The target was a periplasmic heavy metal sensor from Rhodovulum sp.

Target sequence: MPGDYGPYSRAMSESDREALRAAYRAEAPRLRENRAAVRQGFRELQDALRADPYDHARVVAVVEAQQTRVQDHAALMRGLMLDRVAAMSPEERAAFADRLERVVRRGPPRERDRDREGQGARP

Starting nanobody, numbered sequentially along its chain: QVQLQESGGGLVQAGGSLRLSCAASGSTSSISRVGWYRQAPGKQRELVAVIRGDYTLYADSVKGRFTISRDNAKNTVYLQMDSLRPEDTAVYYCNAKVFNYKLEEYWGQGTQVTVSS

Structure prediction before any mutation:
């Protein structure tokens, strides 16, 4: 699921999640490019770790580049969610806050509890 | 670096229309998101509309009245504002975000829109 931010994702309405999917699809080419770069970075890290002699500066550079890609992805995902929140009516934002409070108060669900909640149990 | 220039603001009577333009120059190929924001006197700046590729998003208060669009050949984003109301009076700002690791964000200087009753 694109835009999975744990409690924020669980607090979104289905129509909000549909809007986020549409926004995510608009960024899909850039997201695919970023994912490919992340995979290549892990391959390069494996090569750097196996190198003899060991080159620590090379390993540091690869790790720092990977961190940057994670930051870019996180910033994009955060931006999509925040744009949706900014577009909400005051009533929609209040409802989102209420759902978020319930999600956060319950904490991480156990597997059995998740199954009951995931089947549309009413609050 | 990206520079943004807004234009098209002015005075219009309620019920009228204006078209705002946001022309981008510089390193524009990496821009992923363009948004229009507005700030009325004594109020916080608020989102009006966003465009990302084919995706558009509108604040609830302007849905059905405003349309955001893009002309890639001119590196320009437009905000068509119809059925204007006095409460639409504000300075309108263009914002561009570049998808890169520095999370670069650029703002124009703003254009005044005044809707008289």
């Amino acid at each position: 699921m694109p835009g999975d931010y744990g409690p924020y994702s669980r607090a979104m309405s289905e129509s909000d999640r549909e809007a986020l999917r549409a926004a995510y699809r608009a960024e899909a080419p850039r997201l695919r490019e970023n994912r490919a770069a992340v995979r290549q970075g892990f391959r390069e890290l494996q090569d750097a770790l196996r190198a003899d002699p060991y080159d620590h500066a090379r390993v540091v550079a690869v790790v720092e580049a990977q961190q940057t890609r994670v930051q870019d992805h996180a910033a994009l995902m955060r931006g999509l969610m925040l744009d949706r929140v900014a577009a909400m009516s005051p009533e929609e934002r209040a409802a989102f806050a209420d759902r978020l409070e319930r999600v956060v108060r319950r904490g991480p669900p156990r597997e059995r509890d998740r199954d009951r909640e995931g089947q549309g149990a009413r609050p | 670096q990206v520079q943004l220039q807004e234009s098209g603001g002015g005075l219009v009577q309620a019920g009228g229309s204006l078209r705002l333009s946001c022309a981008a120059s510089g390193s524009t190929s990496s821009i992923s998101r363009v948004g229009w924001y507005r700030q009325a006197p004594g109020k916080q700046r608020e989102l009006v509309a966003v465009i990302r590729g084919d995706y558009t998003l509108y604040a609830d208060s302007v849905k059905g009245r405003f349309t955001i669009s893009r002309d890639n050949a001119k590196n320009t984003v437009y905000l068509q504002m119809d059925s204007l109301r006095p409460e639409d009076t504000a300075v309108y700002y263009c914002n561009a975000k570049v998808f890169n690791y520095k999370l670069e964000e650029y703002w124009g200087q703003g254009t005044q829109v005044t809707v008289s009753s």

All structures and changes in binding described here were computed predictions, and none was confirmed by experiment.

## Candidate 1: Y55E and A59L

The CDR2 mutations Y55E and A59L were together expected to reduce affinity relative to the starting nanobody. Tyr55 had rested against target Ala22 and Ala23, while Ala59 grazed target Ala87. The candidate could not be placed reliably on the target. A carboxylate probably suited the nonpolar alanine patch poorly, although the larger leucine may also have contributed.

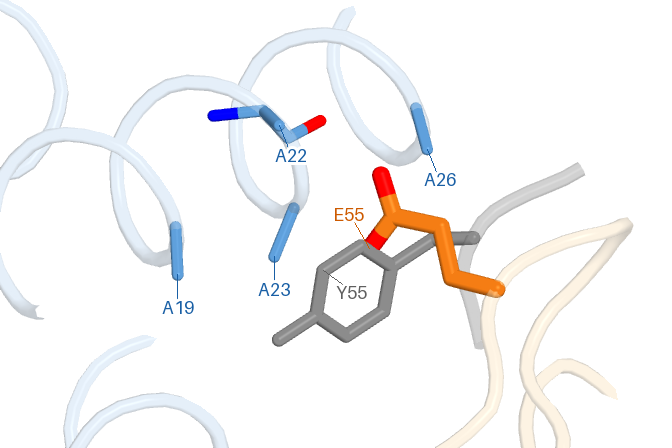
Y55E near target Ala22 and Ala23, with the old side chain in gray, the new one in orange and target residues in blue. Here and below, any dashes link polar atoms that lie close in one sampled model; the description keeps to bonds found in a majority of the models.

## Candidate 2: F99W and E104T

F99W and E104T, both in CDR3, were predicted to be advantageous, and this candidate became the running best. Trp99 lay against target Arg30, Asp72 and Leu76, as Phe99 had, while neither residue at position 104 made a lasting contact. The broader indole may have covered the same patch more fully, but its effect could not be separated from the removal of a negative charge.

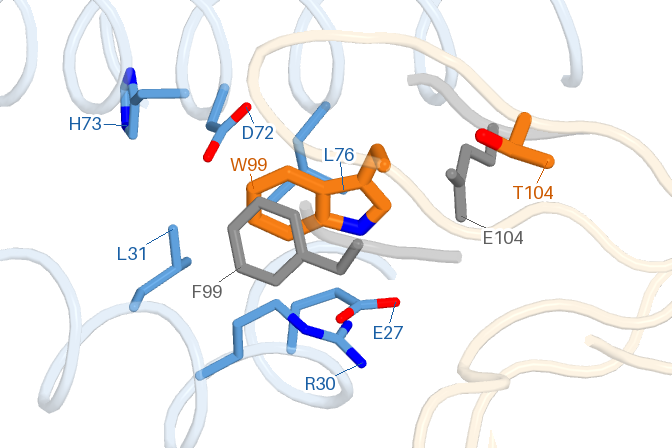
F99W and E104T, shown with target Arg30, Asp72 and Leu76.

## Candidate 3: R33S and Y58H

Combining R33S in CDR1 with Y58H in CDR2 was predicted to be severely damaging. Arg33 had formed a salt bridge with target Asp83, whereas Tyr58 only brushed target Ala87. No dependable complex emerged. Serine, short and neutral, could not replace the ion pair, making R33S the likelier cause.

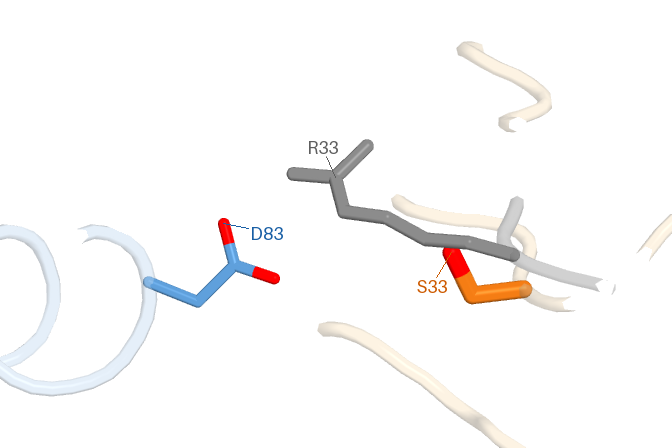
R33S beside target Asp83.

## Candidate 4: R52K

The single CDR2 mutation R52K was expected to reduce affinity sharply. Arg52 had bridged target Glu27 and Asp83 while leaning on target Leu80, and the lysine variant had no well-defined binding mode. Positive charge alone was apparently insufficient, perhaps because a compact ammonium group could not span both acids as the broad guanidinium had.

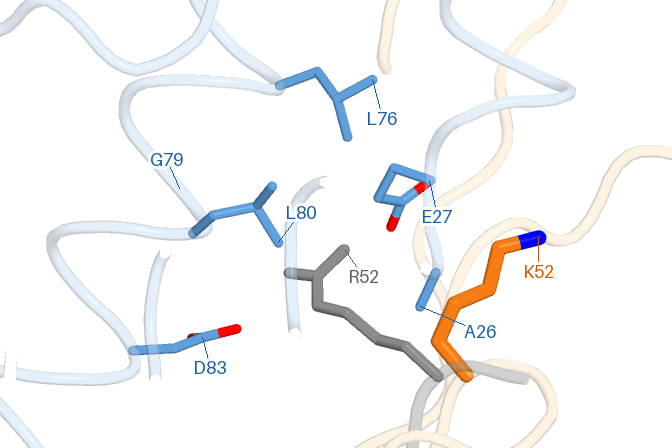
R52K among target Glu27, Leu80 and Asp83.

## Candidate 5: Y55W and Y101T

Y55W in CDR2 and Y101T in CDR3 were jointly predicted to be damaging. Trp55 retained the packing against target Ala22 and Ala23 and added a hydrogen bond to the backbone of target Ala19. Position 101 exchanged target Thr68 for Gln71, and binder Arg33 gained packing against target Asp83. These seemingly reasonable contacts did not explain the decline.

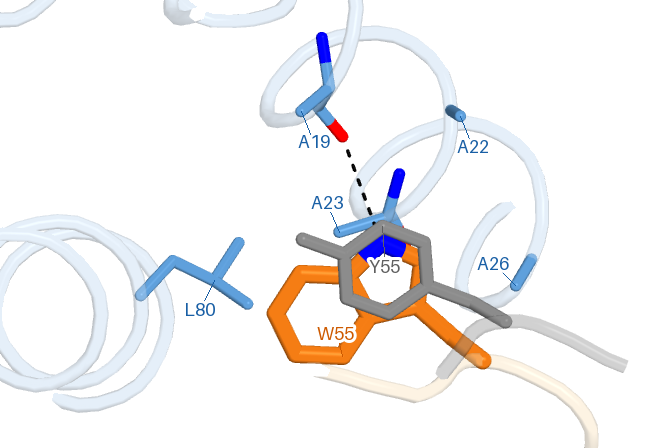
Y55W with target Ala19, Ala22 and Ala23.

## Candidate 6: S30K and L57R

With S30K in CDR1 and L57R in CDR2, affinity was expected to be greatly reduced. Binder Ser30 had only skimmed target Arg30, while Leu57 sat against target Asp83 and Ala87. The new complex was too uncertain to interpret. Arginine may have disrupted the close fit of leucine, and lysine may have been repelled by target Arg30.

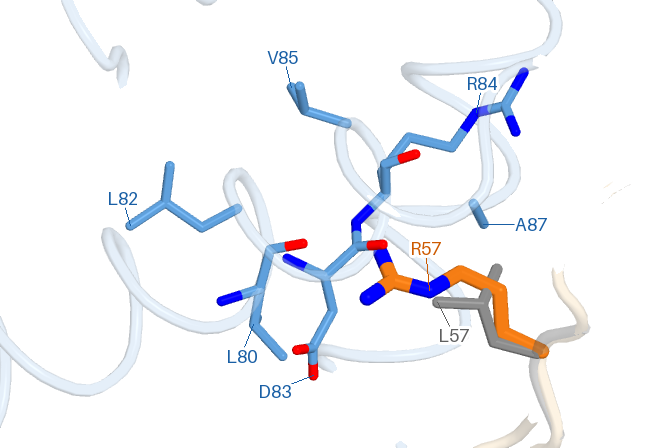
L57R laid onto the earlier design's pose, near target Asp83, Arg84 and Ala87.

## Candidate 7: Y101A

Y101A in CDR3 was predicted to be tolerated, without a gain, and was not retained. Tyr101 had lain against target Thr68, whereas Ala101 just reached target Asp72. The aromatic ring therefore appeared dispensable.

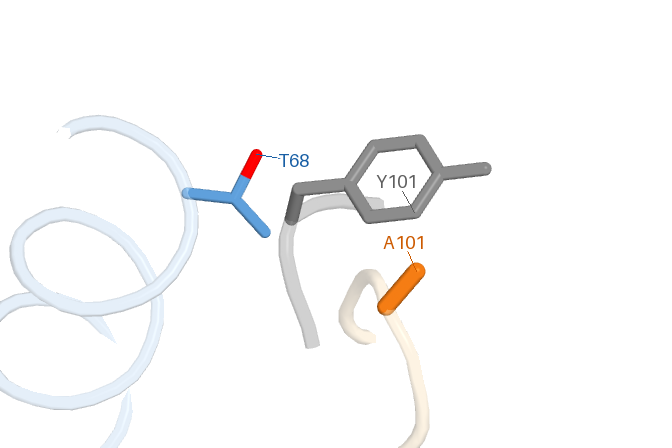
Y101A near target Thr68, with the old binder laid onto the new pose.

## Candidate 8: R52I

R52I in CDR2 was expected to enhance affinity, and it joined F99W and E104T in the running best. The salt bridges to target Glu27 and Asp83 and the contact with Leu80 gave way to packing against target Ala26 and Glu27. Elsewhere, binder Ser32 gained a hydrogen bond to target Glu27, Trp99 reached target Asn34, and Leu103 formed a backbone hydrogen bond to target Asp72.

Charged groups pay a price for shedding water at an interface. A compact hydrophobic side chain may have avoided that cost while letting its neighbours settle against the target.

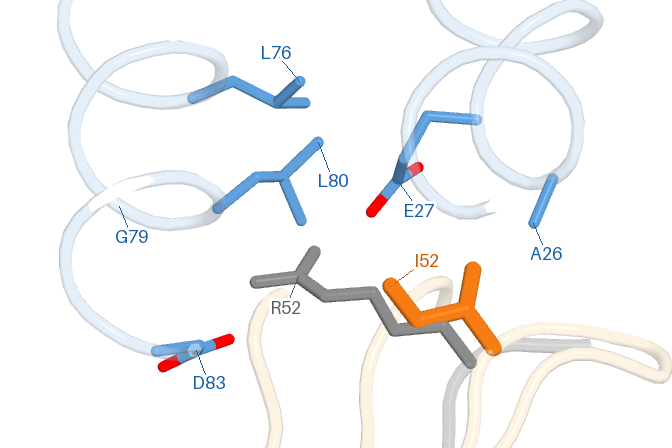
R52I with target Ala26, Glu27, Leu80 and Asp83.

## Candidate 9: S30I and Y55R

The pairing of S30I in CDR1 and Y55R in CDR2 was predicted to be highly damaging. Ser30 had made a backbone hydrogen bond to target Arg30, and Tyr55 had covered target Ala22, Ala23 and Ala26. No trustworthy arrangement was found. As with Y55E, a charge facing the alanines was a plausible liability, though again it was not tested alone.

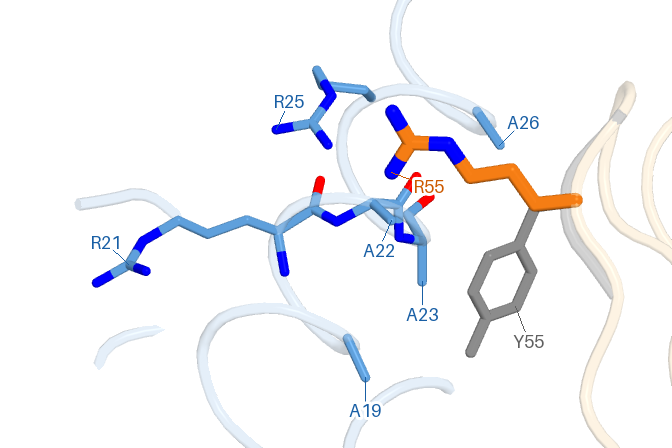
Y55R superimposed on the earlier design's pose, beside target Ala22, Ala23 and Ala26.

## Candidate 10: L57Y and Y58T

The adjacent CDR2 mutations L57Y and Y58T were expected to reduce affinity markedly. Leu57 had fitted against target Asp83, Arg84 and Ala87, the last of which Tyr58 touched lightly. The candidate's position on the target was unresolved. A rigid ring may have been too bulky at 57, or threonine may have supported the loop less well.

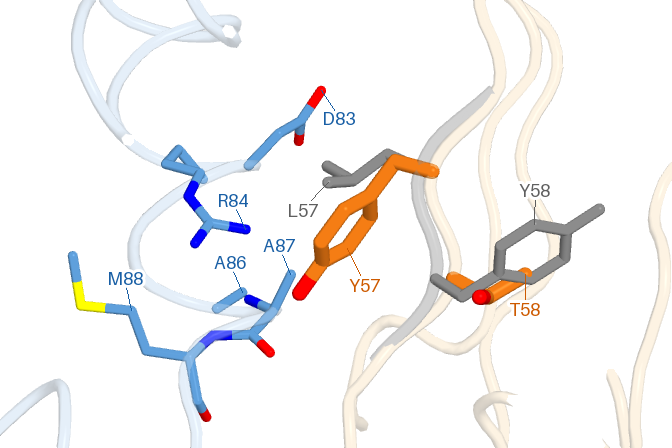
L57Y and Y58T laid onto the earlier design's pose, with target Asp83, Arg84 and Ala87.

## Candidate 11: S30G

S30G in CDR1 was expected to leave affinity essentially unchanged, so the running best stood. The backbone hydrogen bond to target Arg30 passed from binder position 30 to Ser29, leaving Gly30 in glancing contact. The neighbouring residue seemed to compensate.

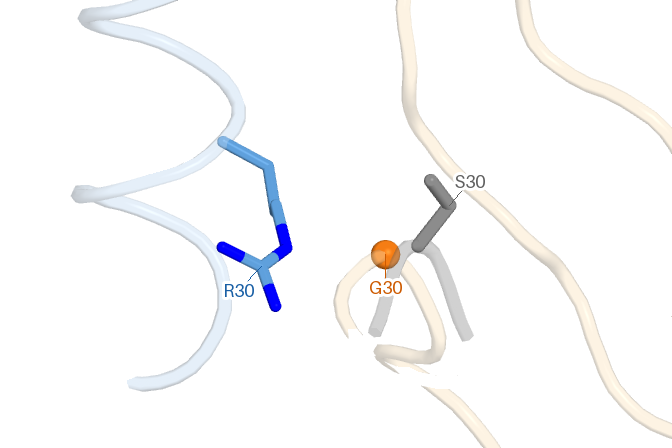
S30G next to target Arg30.

## Candidate 12: S30V and I52Y

Introducing S30V in CDR1 and I52Y in CDR2 was predicted to be damaging. Val30 lost the backbone hydrogen bond to target Arg30. Tyr52 left target Ala26 and Glu27 for Ala23, Leu80 and Asp83, hydrogen bonding to the last. Meanwhile, Trp99 parted from target Asn34, and Leu103 lost its packing against target Asp72 and Leu76. The large ring may have shifted the binder, although valine's share remained unknown.

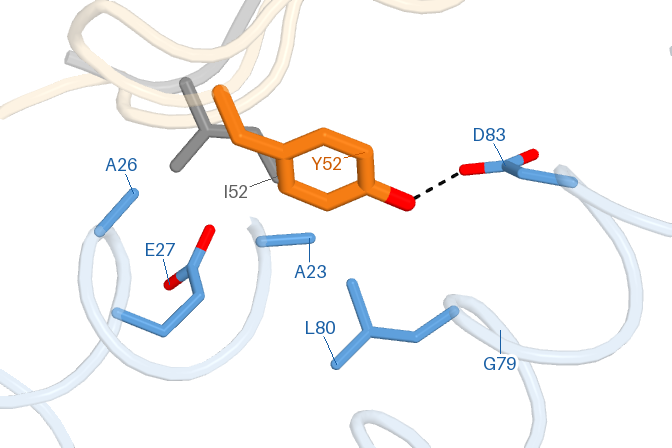
I52Y among target Ala23, Ala26, Glu27, Leu80 and Asp83.

## Candidate 13: S29K and S32D

S29K and S32D in CDR1 were predicted to be tolerated but offered no advantage. Lys29 lost a marginal contact with target Arg30. Ser32 had hydrogen bonded to target Glu27 and rested on Arg30, whereas Asp32 merely brushed target Ala26 and Arg30. The serine's interactions thus seemed nonessential.

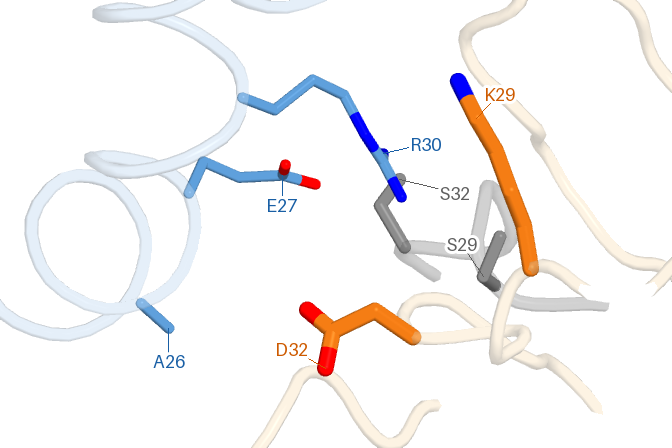
S32D and S29K with target Ala26, Glu27 and Arg30.

## Candidate 14: S29Q

For S29Q in CDR1, no appreciable change in affinity was expected, and the running best was kept. Serine and glutamine both only grazed target Arg30, consistent with a permissive position on the rim of the interface.

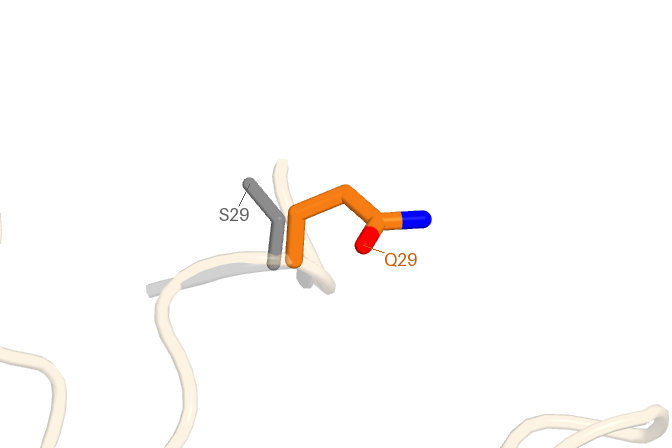
S29Q, with no target residue close enough to be drawn.

## Candidate 15: I52K and Y58V

I52K and Y58V in CDR2 were predicted to be strongly damaging. Ile52 had nestled against target Ala26 and Glu27, and Tyr58 had scarcely met target Ala87. No reliable complex was obtained. The result echoed R52K and suggested that lysine suited position 52 poorly, although Y58V could have added to the loss.

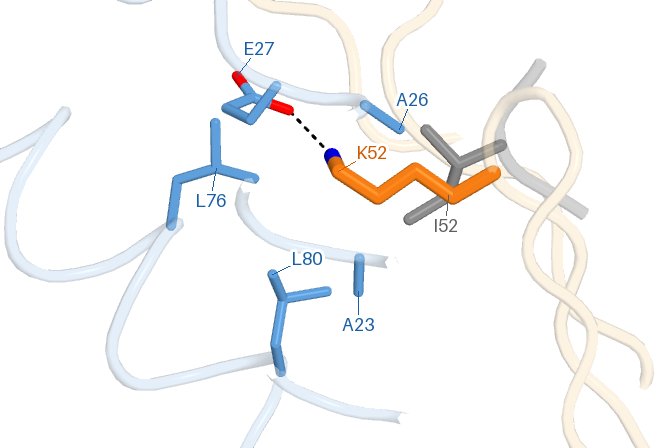
I52K near target Ala26 and Glu27.

## Candidate 16: R33L and V50H

R33L in CDR1, together with V50H in CDR2, was expected to reduce affinity substantially. Both positions had faced target Asp83, Arg33 through a salt bridge and Val50 through a faint contact. The new binding geometry was uncertain. As with R33S, the missing ion pair was a likely cause, possibly compounded by crowding from histidine.

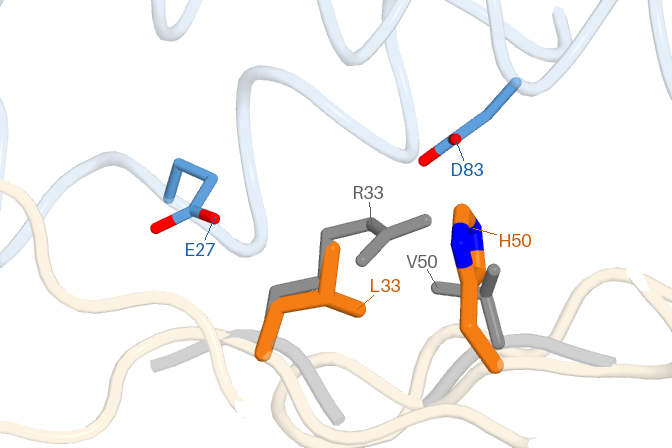
V50H and R33L laid onto the earlier design's pose, with target Glu27 and Asp83.

## Candidate 17: V50L and L103R

V50L in CDR2 and L103R in CDR3 were predicted to be tolerated, leaving the running best in place. Leu50 packed more fully against target Asp83, while Arg103 gave up leucine's contacts with target Asp72, Ala75 and Leu76. Framework Leu47 traded target Asp83 for Ala87, Tyr101 met target Thr68, and Ser29 gained a backbone hydrogen bond to target Arg30. Either gains offset losses or Leu103 had contributed little.

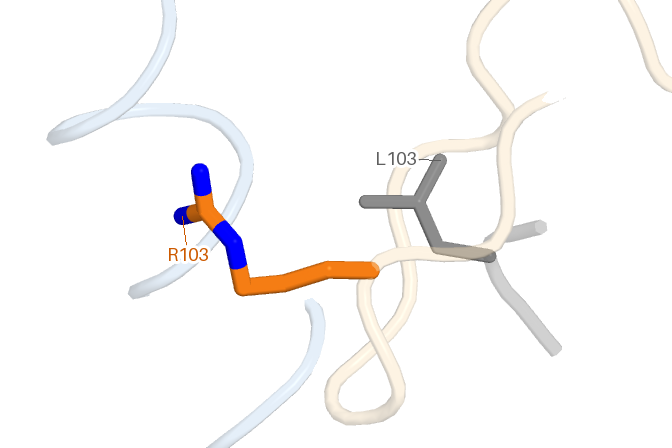
L103R, with the old binder laid onto the new pose and no target residue near enough to be drawn.

## Candidate 18: Y101A and L103G

The CDR3 mutations Y101A and L103G were expected to enhance affinity, and both entered the running best. Tyr101 had by then lacked a stable contact, whereas Ala101 lay against target Gln71 and made a backbone hydrogen bond to Asp72. Gly103 relinquished leucine's contacts with target Asp72, Ala75 and Leu76. Trp99 left target Arg30, Asn34 and Asp72 to pack against and hydrogen bond with target Glu27, and Ser29 gained a backbone hydrogen bond to target Arg30.

Smaller residues may have let the loop rearrange and reseat the tryptophan. Y101A alone had been neutral, but that was before R52I, so the gain could not be assigned to glycine alone.

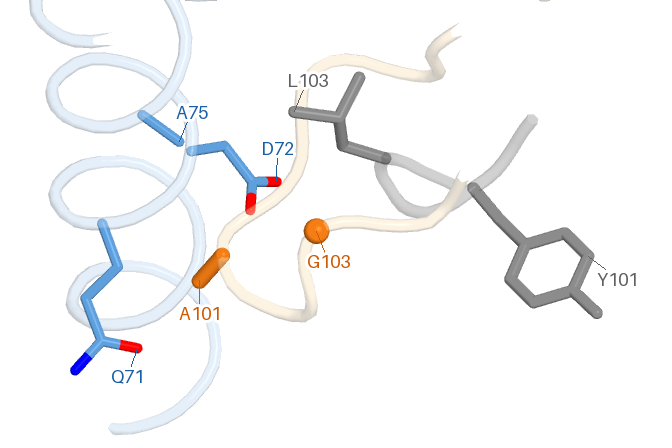
L103G and Y101A near target Gln71, Asp72 and Ala75, with the old binder laid onto the new pose.

## The overall best design

Candidate 18, carrying R52I, F99W, Y101A, L103G and E104T, was the overall best. Its mutations were expected to enhance affinity greatly over the starting nanobody, and its interface was modelled with moderate confidence.

Final sequence: QVQLQESGGGLVQAGGSLRLSCAASGSTSSISRVGWYRQAPGKQRELVAVIIGDYTLYADSVKGRFTISRDNAKNTVYLQMDSLRPEDTAVYYCNAKVWNAKGTEYWGQGTQVTVSS

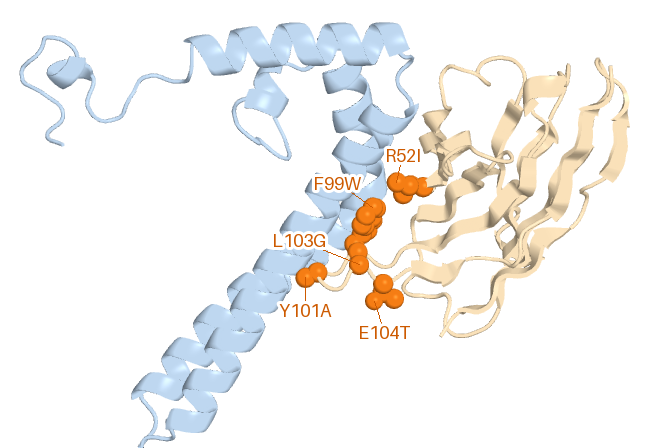
The whole final complex, with the target in pale blue, the binder in pale orange and side chains that differ from the start as orange spheres.

## What the predictions favored

On this largely helical site, the predictions favored a salt bridge from binder Arg33 to target Asp83, accompanied by well-fitted hydrophobic side chains. In CDR2 these were compact Ile52 against target Ala26 and Glu27, aromatic Tyr55 over target Ala22, Ala23 and Ala26, and aliphatic Leu57 against target Asp83, Arg84 and Ala87. Framework Leu47 and Asp60 added contacts around target Ala87 but were never varied.

In CDR3, the preferred combination was a large aromatic residue, Trp99, against target Glu27, Leu76, Gly79 and Leu80, with small residues at binder positions 101 and 103. CDR1 positions 29 and 32 appeared permissive, and position 30 accepted glycine.

The clearest choice to avoid was lysine at binder position 52. The predictions also disfavored candidates that replaced Arg33, Tyr55, Leu57 or Tyr58, enlarged residue 30, or placed tyrosine at 52, although each of those warnings rested on paired mutations.